Q: What surface does this 64-residue minibinder cover on its target, the bacterial 16S rRNA methyltransferase RsmD?

Target: MIRISGGIAKGRKIKALDTMSTRPTLSRVKTSLFDMLYDRIQDAVILDLYSGTGNIGIEALSRGAKRVVFVENNVIQARLIKENLTIVNFLEHAEIITLNVFEAIQRLDKKRTFDIIYLAPPFLKGLVCPTIEAISKSSLLSTCGLVGVEHHKKEDVLPLVKGFSATDTLALTKQRRYGDIVISFYENKCN

Starting binder: YEDEWTRIFMRYRGKLKAAKSKEEAEKIFEEYKKEIKEKGFEDNEDAKSNMFALKFMVNRFVDR

This is the structural model for those sequences.
């Protein structure tokens, strides 16, 4: 069970799976993430990649996000996202895409934009940089949008990730480390 | 990387980043699929996910 730590559903519990191929975000890391996102969450349209059971996206909805699109390839996890959204009464503010992240990015590209894109790929599978690059080579991130990345300290990230042009570049603007776990933020240029 | 399919993925991603044309990138992707099949990884969920990442790179490839 995972507890919602803030917002209108604070204290509510949602279901999680604890498997070898799935890891829930640590409570300390989630609290710090949302402290850093504080002024970005209200009314934001958010893409939650590798969303698992919806922990991060549901927390964002509780804290005032307008809408969350959850991408989770695992059918069991995706069903649990729907169940968790129902438990906390956020289903009408959500979309669930049961596809591989790269397929989902391609499907959403040129059709949707997001104020925040969050990704928590499975650790040490080589997926961090390819996912950030796919985002930079898409139109998914709004002007002044933010990309948040949860990754293992052994999975390096690049200070700049170029898209199709120099103006599509995502720049690493912030990192926080929590033991072996790192939260990194990328931003596109604003103005 | 501990997993063999992850090491194969990263090697082919490196080859794609070095490629100069979409034709070359497509050839590299076909080689990746062949190696995954020969190694018996074609039903592995991580290897299938990695294939989508490489296919995305090929689909978006710009000659250089």

A: A largely helical patch, where the target's nonpolar F102, I105, L127, P130 and F164 lie among the charged D109, K125 and E133. The binder meets it mainly with helices 1 and 3. All structures and outcomes here are computed, not measured.

Q: Does S49L+R60K help or hurt?

A: It helps predicted binding and becomes the running best. On binder helix 3, S49 hydrogen-bonds to target N100, whereas L49 nestles against N100, F102 and L127. K60 keeps the salt bridge to target D109 but loses arginine's hydrogen bond to the K137 backbone. Added nonpolar contact may explain the gain, though neither replacement is isolated.

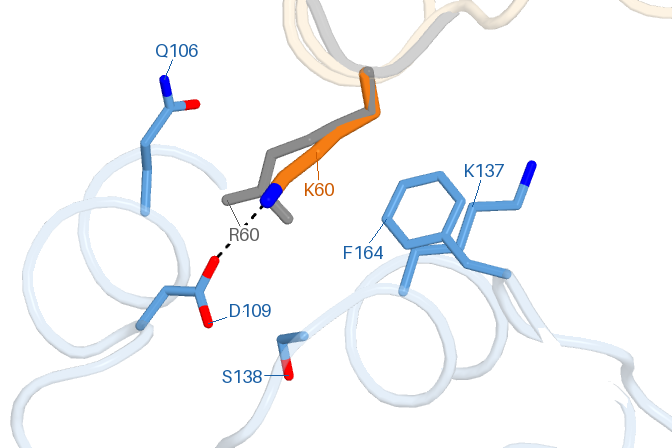
R60K near target D109, K137 and F164, with the old side chain gray, the new orange and target residues blue. Here and below, any dashes link polar atoms that lie close in one sampled model; only those that persist from model to model count as bonds in the text.

Q: I'm thinking about F9G+M10Q. Worth it?

A: Probably not; binding is predicted to fall sharply. On helix 1, G9 loses the ring's contact with target P130, and Q10 only grazes target G126, where methionine rested. Both replacements remove nonpolar surface, and glycine may also loosen the helix.

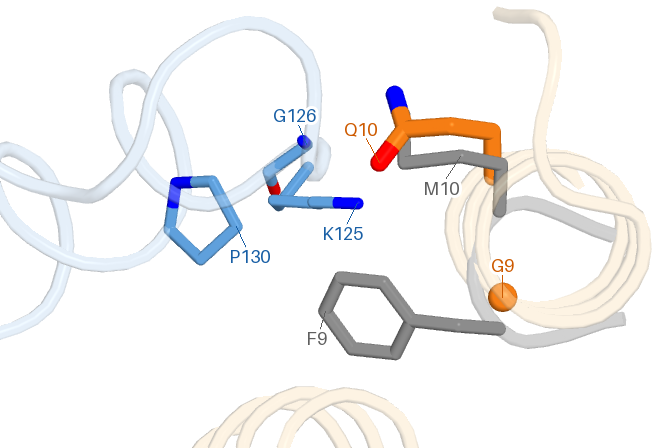
F9G+M10Q beside target K125, G126 and P130.

Q: E45A+L49F+F52R: keep or toss?

A: Toss; modelled binding is far worse. In the running best, E45 has no steady partner, while L49 and F52 both cover target N100 and F102. The mutant cannot be placed reliably, so its contacts offer no explanation.

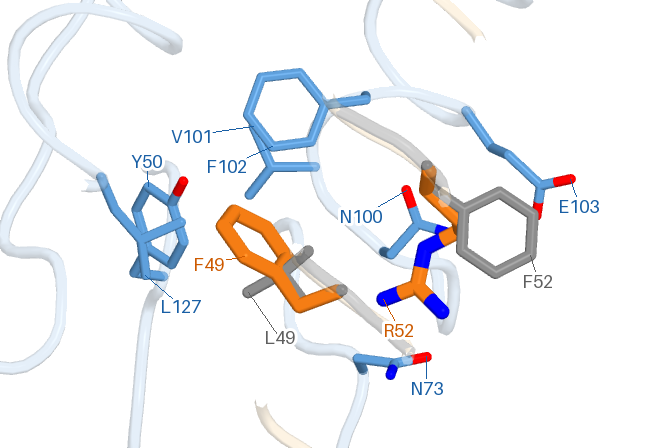
L49F+F52R laid onto the earlier pose, near target N100, F102 and L127.

Q: Relative to the running best, is N50S+N59M+K60G tighter or looser?

A: Much looser, by prediction. Both helix 3 asparagines only skim the target, but K60 pairs with target D109 and leans on F164. Losing that side chain is a plausible cause, although the mutant's pose is uncertain.

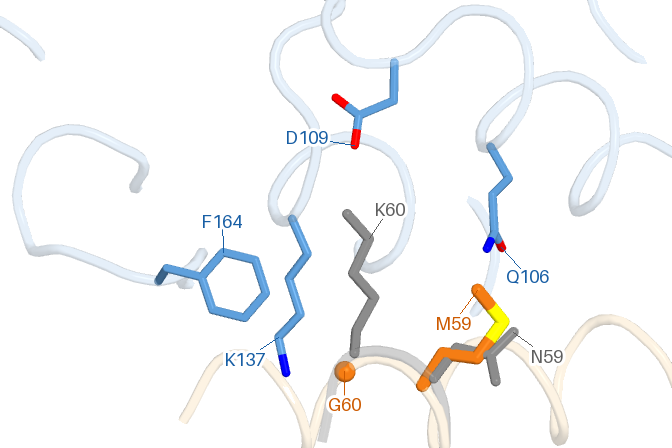
N59M+K60G laid onto the earlier pose, near target Q106, D109 and F164.

Q: Is D3S+F56S expected to bind less well?

A: Yes, far weaker binding is predicted, with no dependable pose. The binder's loop residue D3 forms a salt bridge with target K125, and F56 lies against target F102, I105, Q106 and A134. Serine presumably replaces neither the charge nor the broad ring.

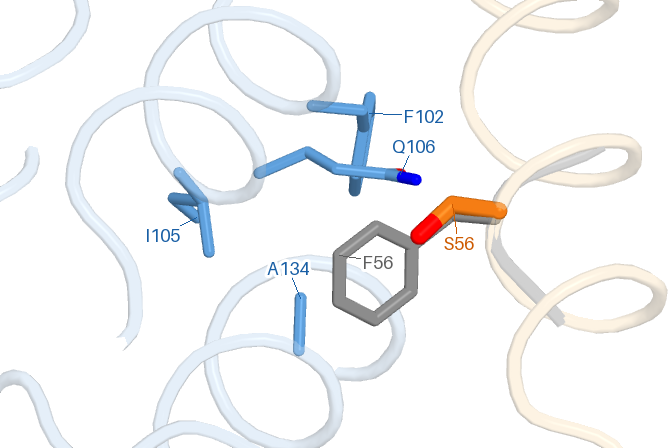
F56S laid onto the earlier pose, near target F102, I105 and A134.

Q: Does L49A+F52R help or hurt?

A: It hurts predicted binding badly. Alanine shortens the side chain that reaches target L127, and arginine puts a charge where a ring meets target F102. Either could spoil the nonpolar fit, but the new arrangement is unresolved.

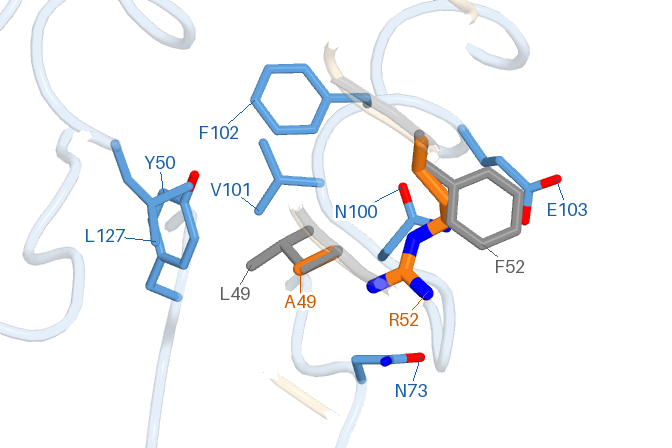
L49A+F52R laid onto the earlier pose, near target F102, E103 and L127.

Q: Is Y1Q+R13Y worth making?

A: Probably not; binding is predicted to fall. Q1 gives up tyrosine's contacts with target L124 and G126. On helix 1, Y13 still meets target C129 and P130, but trades the salt bridge to E133 for a hydrogen bond. These losses may outweigh binder F9's new contacts with target G126 and L127.

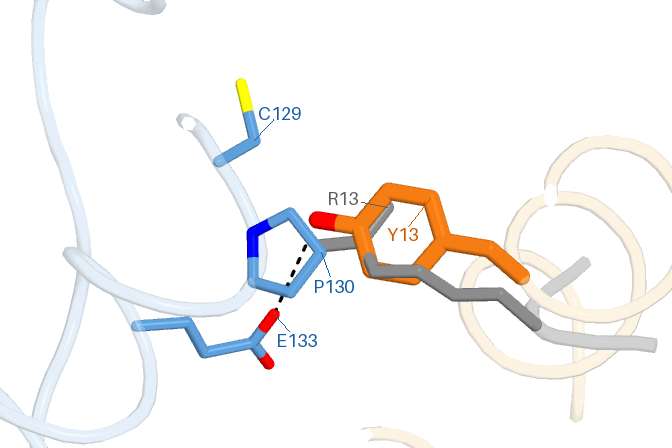
R13Y beside target C129, P130 and E133.

Q: Keep or toss F56N+K60Q?

A: Toss; computed binding worsens greatly. N56 merely brushes target Q106 and A134, letting go of F102 and I105. Neutral Q60 stays against target F164 but loses the D109 salt bridge. Both losses probably matter.

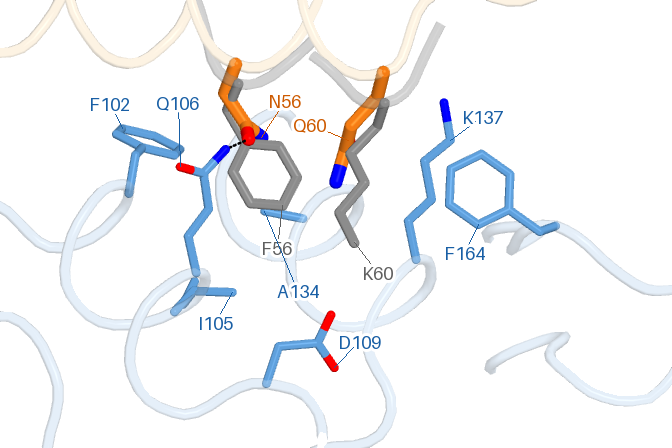
F56N+K60Q near target F102, I105, D109 and F164.

Q: Is the F9L+N50S mutant a tighter or looser binder?

A: Far looser is the prediction. Binder F9 rests on target P130, while N50 scarcely reaches target K125 and L127. Proline often pairs well with aromatic rings, which leucine lacks, but without a trustworthy pose that explanation is tentative.

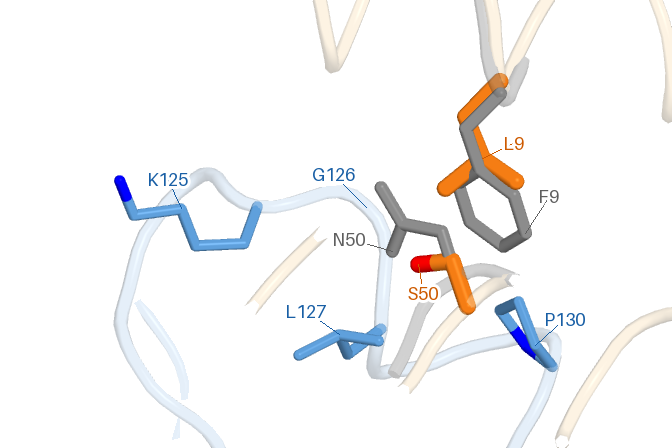
F9L+N50S laid onto the earlier pose, near target K125, L127 and P130.

Q: Is weaker binding predicted for F52W+K60E?

A: Yes, much weaker binding is expected. W52 keeps phenylalanine's partners, but E60 loses the salt bridge and brings a negative charge near target D109, likely repelling it. Binder F56 also slips off target F102, so charge may not be the only cause.

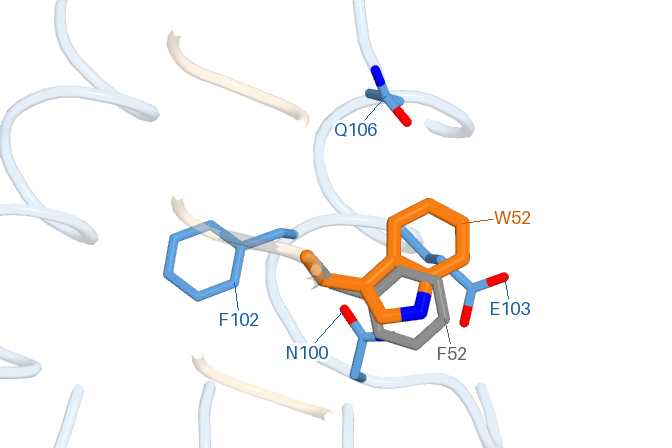
F52W beside target N100, F102 and E103.

Q: Does E2Y+L49M help or hurt?

A: It helps, by prediction, and both replacements join the running best. Where E2 had no steady contact, Y2 meets target L124, while the binder's neighbouring Y1 releases L124 and G126. M49 keeps leucine's contacts with target N100, F102 and L127. Its flexible chain may fit better, but the contacts don't settle which replacement helps.

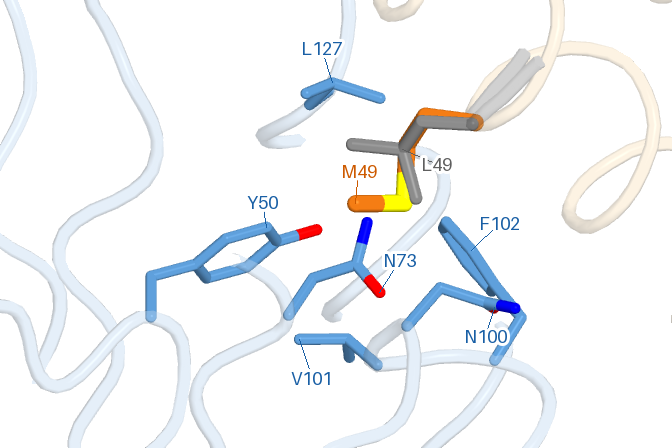
L49M among target N100, F102 and L127.

Q: How about M49F+F56W? Worth it?

A: Probably not; a steep drop in binding is predicted. F49 adds target Y50, N73 and V101 as partners, plus a backbone hydrogen bond to N100. However, W56 loses target I105 and Q106, and binder K17 loses its salt bridge to target E133. The bulkier residues may disturb how the helices sit.

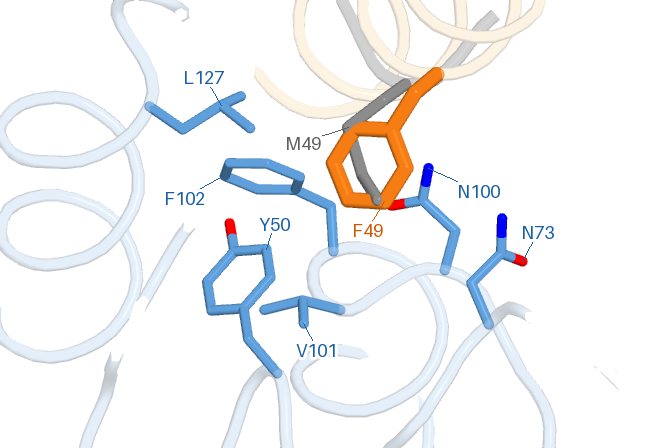
M49F among target Y50, N73, N100 and F102.

Q: F9H+A53F: keep or toss, binding-wise?

A: Toss; predicted binding is much poorer. H9 retains little of phenylalanine's contact with target P130. On helix 3, F53 reaches target P130 as well as alanine's partner F102, but binder F56 loses F102 and binder T6 loses target K125. The added ring may crowd the interface.

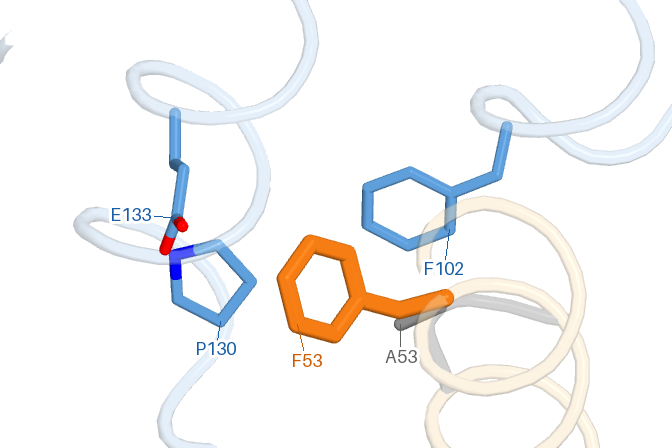
A53F beside target F102, P130 and E133.

Q: Against the running best, is D46Q+M49N tighter or looser?

A: Far looser, as modelled. On helix 3, Q46 still touches target K125 but forfeits the salt bridge. N49 hydrogen-bonds to target N100, as the original serine does, and abandons F102 and L127. That bond seems a poor substitute for nonpolar cover, though the lost charge may also count.

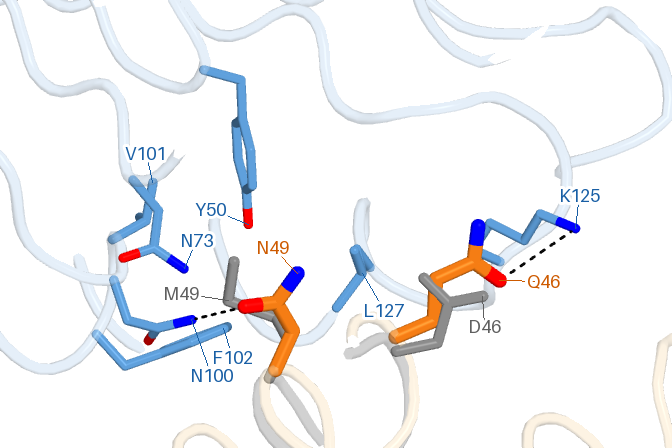
D46Q+M49N near target N100, F102, K125 and L127.

Q: Would Y1S+W5P+F52A be expected to bind less well?

A: No; better binding is predicted, making this the running best. Y1 only grazes target K154, and S1 has no steady partner; neither does tryptophan or proline at binder position 5. A52 touches target F102 in place of the ring's contacts with N100 and E103, and binder R13 regains target C129. These shifts don't clearly explain the gain.

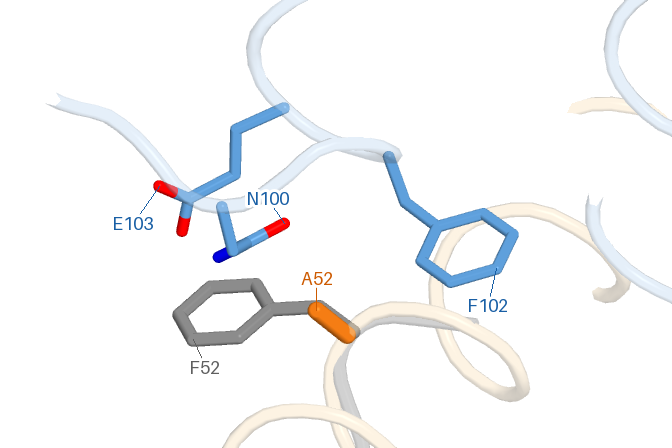
F52A beside target N100, F102 and E103.

Q: Which design is best overall?

A: The one carrying Y1S+E2Y+W5P+S49M+F52A+R60K, predicted to bind far better than the start, with a confidently modelled interface.

Final binder: SYDEPTRIFMRYRGKLKAAKSKEEAEKIFEEYKKEIKEKGFEDNEDAKMNMAALKFMVNKFVDR

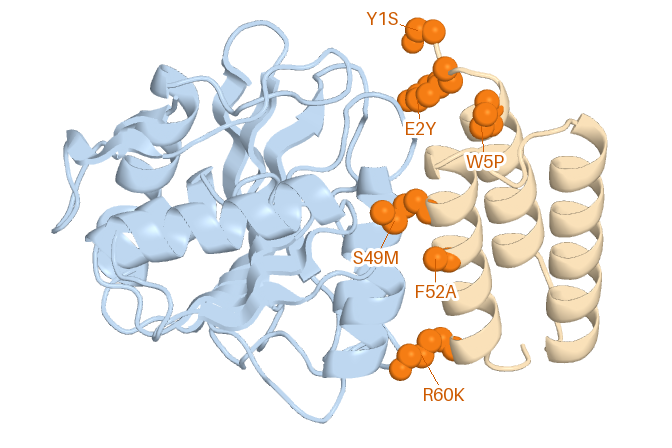
The final complex, target pale blue and binder pale orange, with side chains that differ from the start as orange spheres.

Q: What does this target want from a binder?

A: Because replacements come in groups, each position's role is an inference. The predictions favor nonpolar cover around target F102: methionine or leucine at binder position 49, phenylalanine at 56 and a small residue at 53, with alanine sufficient at 52. They also favor binder F9 against target P130, and possibly Y2 against target L124.

Around that core, they favor complementary charges: binder D3 and D46 for target K125, binder R13 and K17 for target E133, and a positive residue at 60 for target D109. They argue against removing or reversing those charges, putting polar residues at 49 or 56, replacing F9, or adding bulkier rings at 49, 53 or 56.